# Design review: a minibinder against a bacterial DUF1272 protein

## The starting design and how it sits

The starting design is a 93-residue minibinder that rests its second and third helices against a bacterial DUF1272 domain-containing protein.

Target sequence: MSPAPIPSATATRWPERSRSMLELRPNCECCDRDLPPASPDARICTFECTFCADCTDEILGGICPNCGGNLVARPIRPAGALLRHPPSSQRVLKTNGCPSEAR

Starting binder: DFLKEFYKNLSLKELFKAFKKVLKEAGAGGQARQLMTILIRYKHGREKGTMSPEEFRKNFEAFLKENKISEEKAKELRALEEVFIERVEKELQ

Computed backbone of the complex, before any changes:
């Protein structure tokens, strides 16, 4: 039995293998408000779709329009960690806002 | 006027609720998301300098006409509009 893949992976405890990081997206998909990493106003779903607090509260009722899951406050990445793991620059905007049309 | 004086004492969150309430009373509650989008985009666009009060008033009036808001309820919504514009300007200072 070849143990090389199992013992190495088990002994290392895989934090180096998992390079997936919480994606810090730059803007609210509904209103385009800038949401830099330190912003306390960003809200995210489990798939990291990103919305501001105003749109979350007043338009979305706390529910992601893309996946239907809940929206929660986005954790703030410390400045030192931002140097190693910078935020996303990919902006996503729903041109007509977050309309009621889902499907 | 008296409606404006009452609305002036509302927080921004209370103003959003007032807009939704008057819209529902006007029979257009199903359009609350559209109206909130117009309001919130103005607030944040004004912060960034990418939207003028004049452009916002035009969008607001178009919304009222598209949704056939009665003149009585439009008068209430316009009072809210004026207070909202003033509040957004005050928060920029």
């Amino acid at each position: 039995m070849s143990p090389a893949p199992i013992p190495s992976a088990t002994a290392t405890r895989w934090p180096e293998r998992s390079r997936s990081m919480l994606e810090l997206r730059p803007n609210c998909e509904c209103c385009d408000r800038d949401l830099p990493p330190a912003s306390p106003d960003a809200r995210i779903c489990t798939f990291e779709c990103t919305f501001c607090a105003d749109c979350t509260d007043e338009i979305l009722g706390g529910i992601c329009p893309n996946c239907g899951g809940n929206l929660v406050a986005r954790p703030i990445r410390p400045a030192g960690a931002l140097l190693r793991h910078p935020p996303s620059s990919q902006r996503v905007l729903k041109t007509n806002g977050c309309p009621s049309e889902a499907r | 006027d008296f409606l404006k004086e009452f609305y002036k004492n509302l927080s921004l969150k209370e103003l959003f609720k007032a807009f939704k309430k008057v819209l529902k009373e006007a029979g257009a509650g199903g359009q609350a998301r559209q109206l909130m989008t117009i309001l919130i985009r103005y607030k944040h666009g004004r912060e960034k300098g990418t939207m003028s009060p004049e452009e916002f008033r035009k969008n607001f009036e178009a919304f009222l006409k598209e949704n056939k808001i009665s003149e009585e309820k439009a008068k209430e919504l316009r009072a809210l509009e004026e207070v909202f514009i003033e509040r957004v300007e005050k928060e920029l200072q």

All structures and binding outcomes here are computed predictions rather than measurements.

On binder helix 2, Phe16 and Lys20 meet Glu58, part of a short target helix. On helix 3, Met36 and Ile40 lie against that same target helix, Arg33 touches target Ile59 and Ser100, and Arg41 hydrogen-bonds to the backbone of the target's loops. Further along, binder Lys43, His44, Glu47 and Lys48 face a charged patch formed by target Asp32, Arg33 and Asp54. Both chains therefore start with an Arg33.

Every substitution is in the binder. Each variant is built on and compared with the template, meaning the best design so far.

## Helix 3 and the target's tail

With arginine 33 to leucine and isoleucine 40 to phenylalanine, the binder is predicted to hold the target less avidly. Leu33 keeps the contacts with target Ile59 and Ser100, while Phe40 stays on the target helix but loses Cys31. Binder Thr37 gains contacts with target Gly97 and Cys98, and binder Arg41 picks up Leu93 but loses its hydrogen bond to Thr95. The larger ring may shift how helix 3 sits, though neither substitution is tested alone. The template is unchanged.

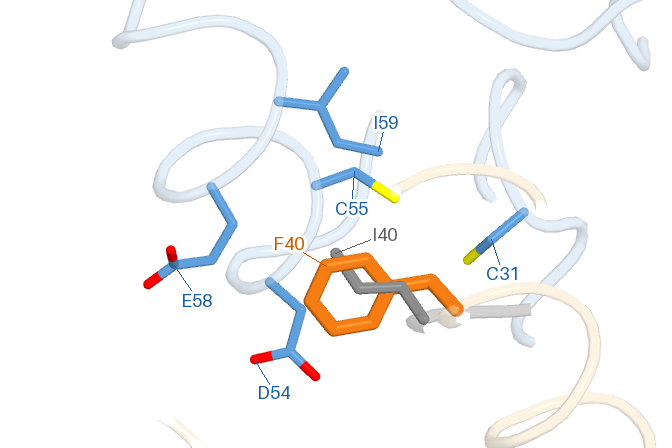
Isoleucine 40 to phenylalanine, with the old side chain in gray, the new one in orange, and target Cys31, Asp54, Cys55, Glu58 and Ile59 in blue. Here and below, any dashes link polar atoms that lie close in one sampled model; only those that persist from model to model count as bonds in the text.

Consider arginine 33 to tyrosine. It helps predicted binding. The side chain leaves target Ile59 and Ser100 to lie against Cys98 and Pro99 in the target's C-terminal tail. Aromatic rings often stack well on proline, which plausibly explains the gain. Elsewhere, binder Lys13 forms a salt bridge with target Glu58, and binder Lys48 loses its hydrogen bond to the Asp32 backbone. This variant becomes the template.

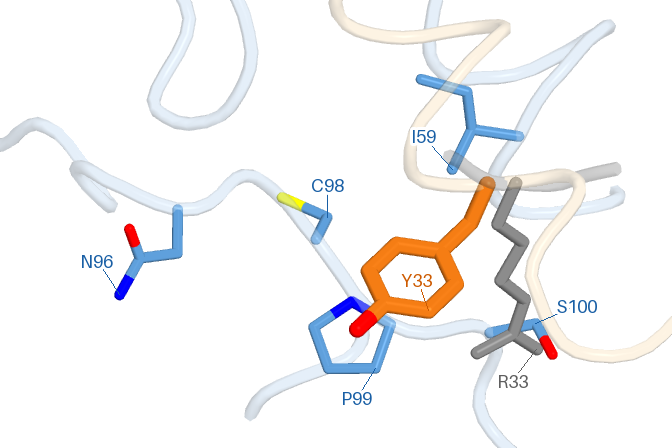
Arginine 33 to tyrosine, near target Ile59, Cys98, Pro99 and Ser100.

## Helix 2 and the charged patch

When leucine 12 to isoleucine is introduced, the modelled complex is about as tight as before. Neither side chain makes lasting contact with the target from this helix 2 position, so a conservative exchange probably has little to act on. The template keeps Leu12.

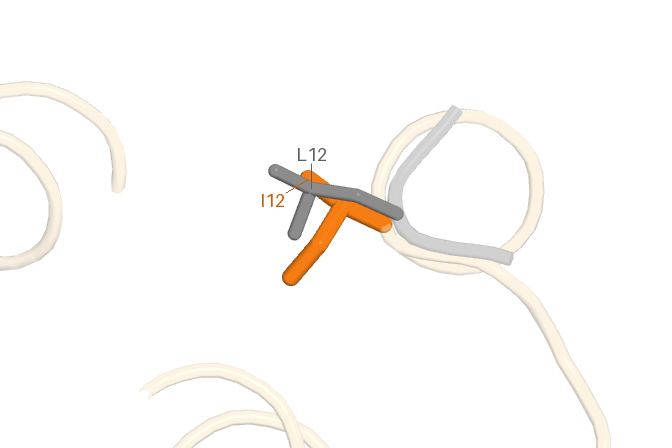
Leucine 12 to isoleucine, with no target residue near enough to draw.

Incorporating phenylalanine 16 to tyrosine and lysine 43 to isoleucine is expected to reduce affinity. Tyr16 rests on target Glu58 as phenylalanine does, but Ile43 gives up the salt bridge to target Asp54. Binder His44 also loses its hydrogen bond to Asp54, and binder Glu47 its salt bridge to target Arg33. Disruption of this polar network is a likely cause, even though a positive charge near target Arg33 is removed. The pair is set aside.

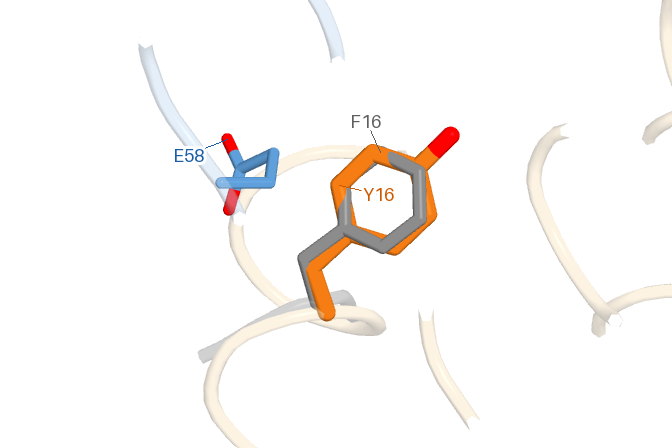
Phenylalanine 16 to tyrosine, beside target Glu58.

Relative to the template, lysine 43 to methionine with histidine 44 to leucine makes the predicted interaction far weaker. Met43 only grazes target Asp54. Leu44 still touches target Arg33, but lacks histidine's hydrogen bonding and its packing against Cys31 and Asp54. Together the substitutions strip Asp54 of polar partners, which probably accounts for much of the loss. Neither is kept.

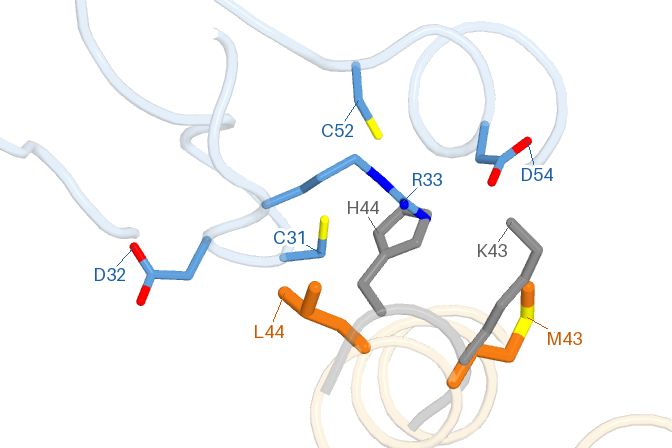
Histidine 44 to leucine and lysine 43 to methionine, facing target Cys31, Asp32, Arg33 and Asp54.

## The target's tail and short helix

With tyrosine 33 to methionine, the binder is expected to bind far less avidly. Met33 leaves target Cys98 and Pro99 for Ile59 and Ser100, the original arginine's partners. Binder Lys48 regains its hydrogen bond to the target Asp32 backbone, but that does not compensate. A flexible hydrophobic chain seems a poor replacement for the ring, and Tyr33 stays.

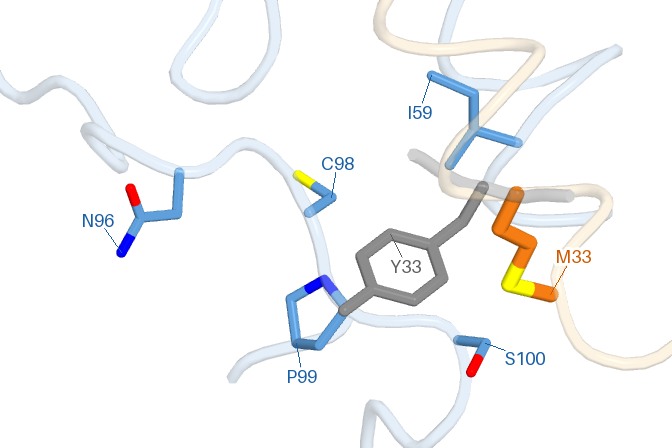
Tyrosine 33 to methionine, near target Ile59, Cys98, Pro99 and Ser100.

Consider phenylalanine 16 to tyrosine together with isoleucine 40 to leucine. The pair improves predicted binding. Tyr16 keeps the contact with target Glu58, while Leu40 retains Asp54, Cys55 and Ile59 and releases Cys31 and Glu58. Around them, binder Met36 gains packing on target Glu58, Arg41 reaches target Leu93, and Lys48 hydrogen-bonds to the target Asp32 backbone. Leucine branches further from the backbone and suits helices better than isoleucine, so it may let its neighbors settle, but the credit cannot be divided. Both substitutions join Tyr33 in the template.

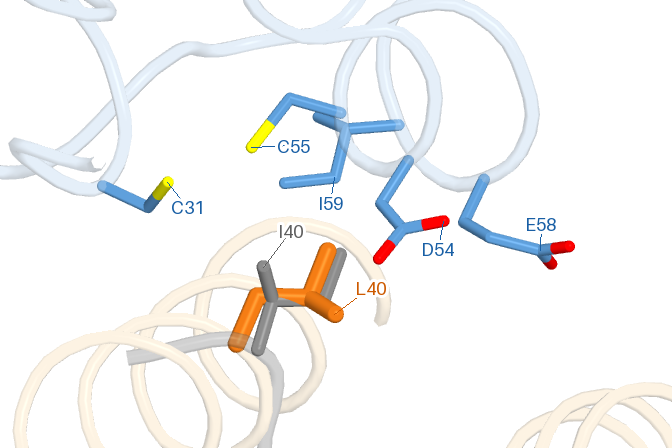
Isoleucine 40 to leucine, among target Cys31, Asp54, Cys55, Glu58 and Ile59.

## Across the face, from the charged patch to Glu58

When histidine 44 to glutamate is introduced, the modelled complex is weaker. Glu44 forms a salt bridge with target Arg33 and touches Asp32, but loses Cys31 and Asp54. The salt bridges from binder Lys43 and Glu47 disappear, as does the contact of binder Tyr33 with target Cys98. A carboxylate is probably a poor neighbor for Asp54, to which histidine can donate a hydrogen bond. His44 is retained.

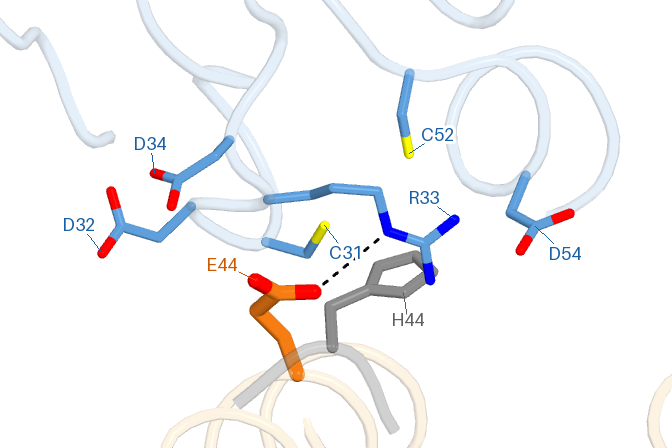
Histidine 44 to glutamate, facing target Cys31, Asp32, Arg33 and Asp54.

Incorporating tyrosine 33 to leucine sharply reduces computed affinity. Leu33 touches only target Ile59, leaving Cys98 and Pro99 behind. As with methionine, hydrophobicity alone appears insufficient when the side chain misses that part of the tail. The template keeps tyrosine.

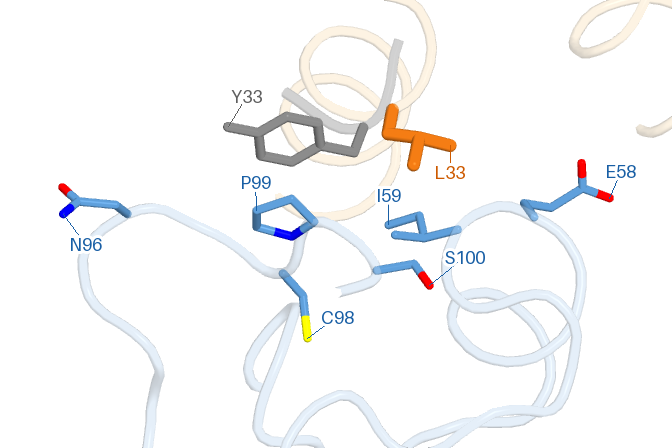
Tyrosine 33 to leucine, near target Glu58, Ile59, Cys98 and Pro99.

Relative to the template, lysine 20 to leucine weakens the predicted interaction. Lys20 holds target Glu58 through both a salt bridge and a backbone hydrogen bond. Leucine can supply neither and makes no stable contact. A salt bridge between binder Lys13 and target Asp57 also goes, suggesting a looser hold by helix 2 on this acidic stretch. The variant is dropped.

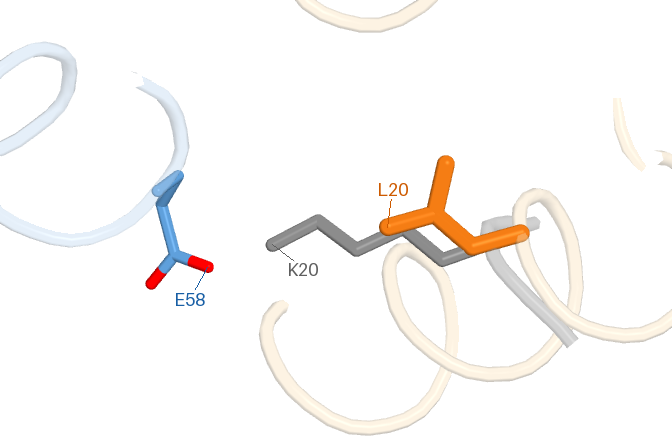
Lysine 20 to leucine, beside target Glu58.

## Helix 3 against the target's loops

With tyrosine 33 to threonine and arginine 41 to isoleucine, the binder is predicted to bind much less avidly. The short Thr33 merely brushes target Ile59 and the tail. Ile41 keeps target Cys31 but loses Leu93 and the backbone hydrogen bonds to Cys30, Lys94 and Thr95. Binder Lys48 also loses a salt bridge to target Asp34. Both substitutions reduce contact with the tail, so both may contribute, and neither is carried forward.

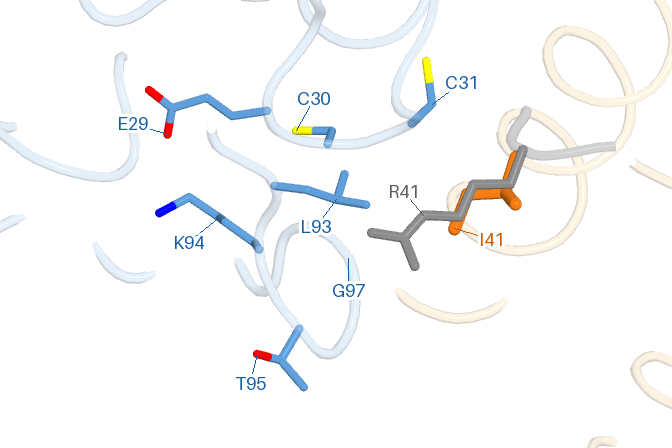
Arginine 41 to isoleucine, among target Cys30, Cys31, Leu93, Lys94 and Thr95.

Consider glutamate 47 to isoleucine. It hurts predicted binding. The salt bridge to target Arg33 is lost, and Ile47 finds no lasting contact in its place. Binder His44 also stops packing against target Asp54. Glutamate probably helps by offsetting the charge of target Arg33, which lies near binder Lys43 in the template. Glu47 stays.

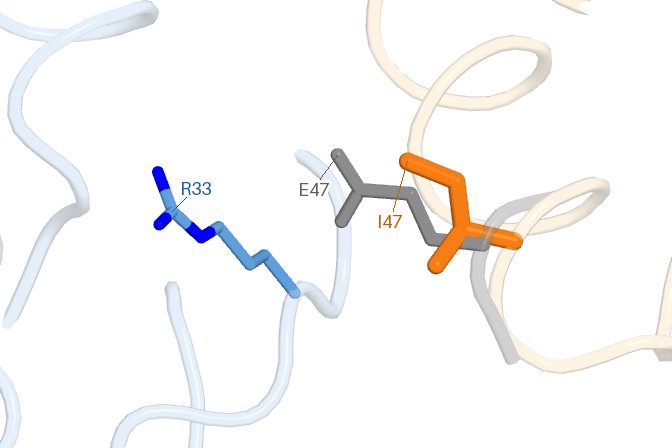
Glutamate 47 to isoleucine, beside target Arg33.

When arginine 41 to glutamine is introduced, the computed complex is weaker. Gln41 preserves the backbone hydrogen bond to target Cys30 and the packing on Cys31, but no longer reaches Leu93, Lys94 or Thr95. Arginine's length and branched hydrogen-bonding tip appear to let it span both loop segments, whereas glutamine serves only one. The template keeps Arg41.

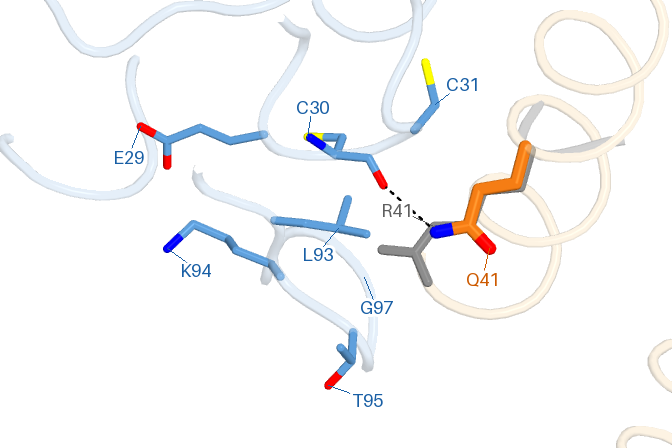
Arginine 41 to glutamine, among target Cys30, Cys31, Leu93, Lys94 and Thr95.

## Around the target's acidic helix

Incorporating tyrosine 16 to proline is expected to lower affinity. Pro16 still touches target Glu58, but binder Lys13 loses its salt bridges to Asp57 and Glu58, and binder Met36 comes off Glu58. Proline lacks the backbone hydrogen-bond donor that a helix relies on, so distortion of helix 2 is a reasonable explanation. Tyr16 is retained.

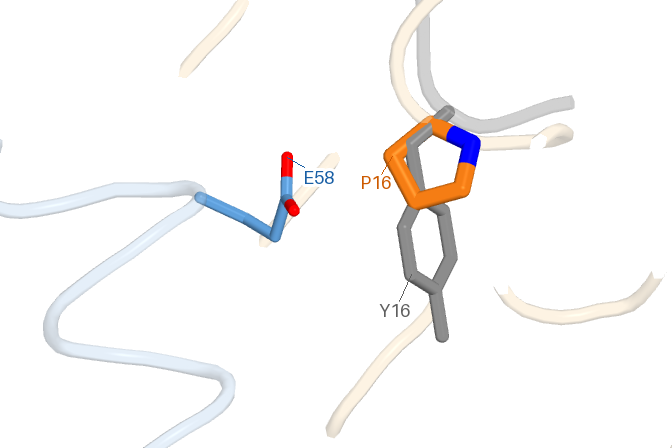
Tyrosine 16 to proline, beside target Glu58.

Relative to the template, leucine 40 to histidine makes the modelled interaction far weaker. His40 keeps leucine's partners and adds target Cys31 and Glu58, while binder Met36 loses its packing on Glu58 and binder His44 its packing on Asp54. The contacts alone hardly explain so large a drop. Burying a polar ring here may be costly and may crowd its neighbors. Leu40 stays.

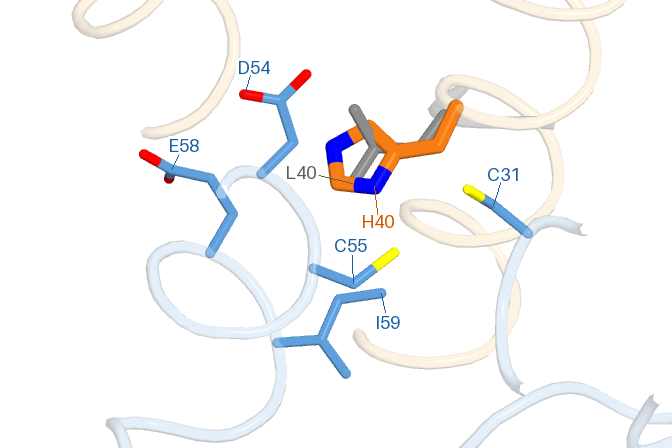
Leucine 40 to histidine, among target Cys31, Asp54, Cys55, Glu58 and Ile59.

With lysine 20 to glutamine, the binder is expected to bind less avidly. Gln20 only skims target Glu58, with neither the salt bridge nor the backbone hydrogen bond. Binder Lys13 loses target Asp57, and binder Met36 loses Glu58. Together with the leucine result, this suggests that the position needs lysine's charge and reach, so the template is unchanged.

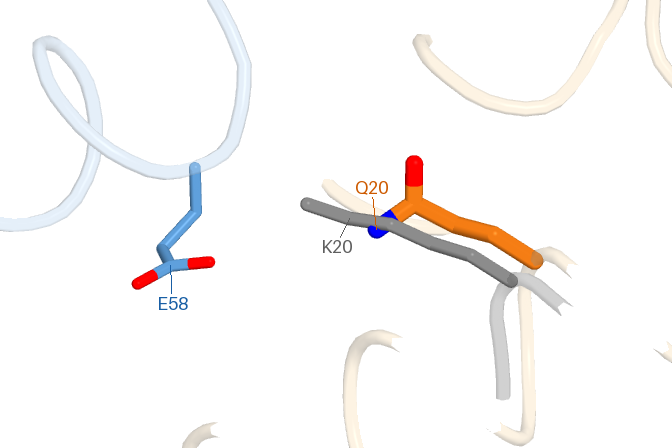
Lysine 20 to glutamine, beside target Glu58.

## The rim and the charged patch

Consider tyrosine 33 to phenylalanine together with lysine 48 to glycine. The pair hurts predicted binding. Phe33 holds on to target Cys98 and Pro99, whereas Gly48 loses all of lysine's contacts, including salt bridges to target Asp32 and Asp34. Binder Arg41 also loses target Leu93, and binder Glu47 its bridge to target Arg33. Glycine, which also tends to loosen helices, is the likelier cause, although the missing tyrosine hydroxyl could matter. Neither substitution is adopted.

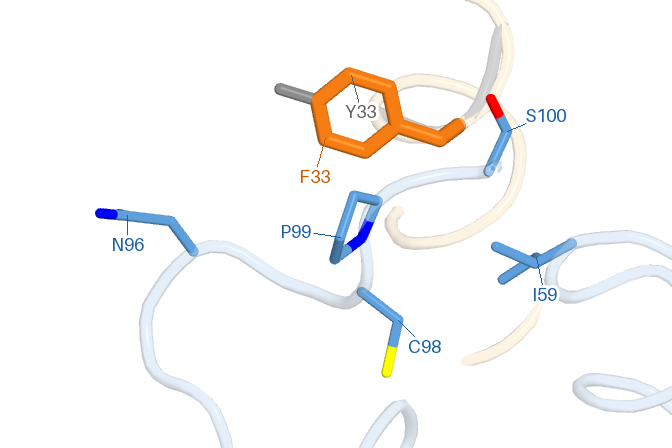
Tyrosine 33 to phenylalanine, near target Ile59, Cys98, Pro99 and Ser100.

When lysine 20 to histidine and glutamate 47 to tryptophan are introduced, the predicted complex is far weaker. His20 keeps the backbone hydrogen bond to target Glu58 but not the salt bridge. Trp47 makes no stable contact, so the bridge to target Arg33 goes too, and binder His44 disengages from target Asp54. Losing charge pairs on both helices probably compounds the damage. The template stands.

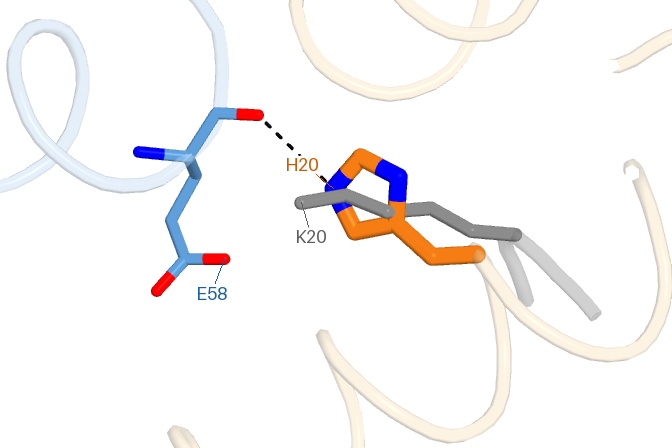
Lysine 20 to histidine, beside target Glu58.

Incorporating histidine 44 to tyrosine leaves computed affinity about the same. Tyr44 preserves the packing on target Cys31, Arg33 and Asp54 and the hydrogen bond to Asp54, and adds a hydrogen bond to Arg33. Binder Lys43 and Glu47 lose their salt bridges, but Lys43 also moves clear of the like charge on target Arg33. The gains and losses may roughly cancel, and the template keeps His44.

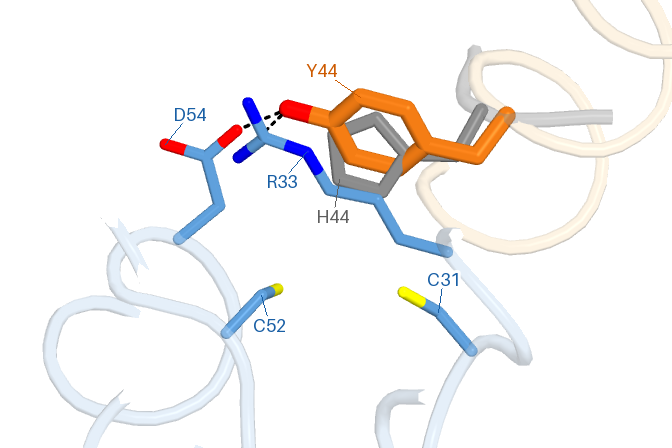
Histidine 44 to tyrosine, facing target Cys31, Arg33, Cys52 and Asp54.

## The whole interface

The best design carries phenylalanine 16 to tyrosine, arginine 33 to tyrosine and isoleucine 40 to leucine. Its predicted binding is far better than that of the starting design, and its interface is modelled with confidence.

Final binder: DFLKEFYKNLSLKELYKAFKKVLKEAGAGGQAYQLMTILLRYKHGREKGTMSPEEFRKNFEAFLKENKISEEKAKELRALEEVFIERVEKELQ

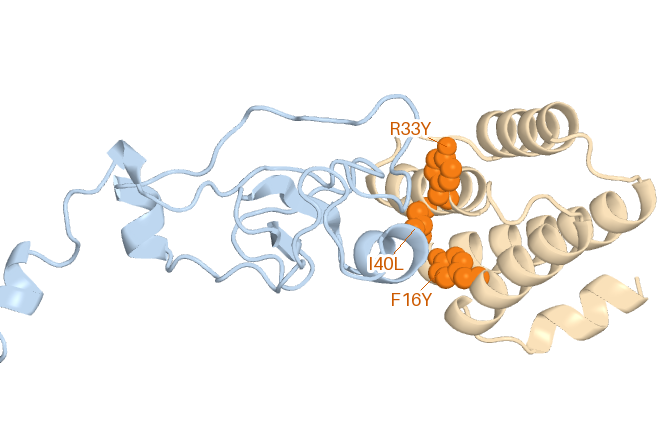
The final complex, with the target in pale blue, the binder in pale orange and the side chains that differ from the start as orange spheres.

At the center of the interface, the predictions favor an aromatic ring at binder position 33 against target Cys98 and Pro99, with tyrosine the only substitution that improves the design on its own. They also favor an aliphatic side chain at 40 against the target helix, and arginine at 41 to span the loops. Leucine is the preferred choice at 40, although its benefit is seen only together with Tyr16.

Around that center, the predictions favor matched polar chemistry: lysine at 20 for target Glu58, glutamate at 47 for target Arg33, and a hydrogen-bonding ring, histidine or tyrosine, at 44 for target Asp54. Binder Lys43 and Lys48 also look worth keeping opposite the target's aspartates, though that evidence comes from paired substitutions. The changes to avoid are leucine or methionine at 33, histidine at 40, a shorter side chain at 41, glutamate at 44, proline at 16, and neutral replacements for the charged residues along the rim.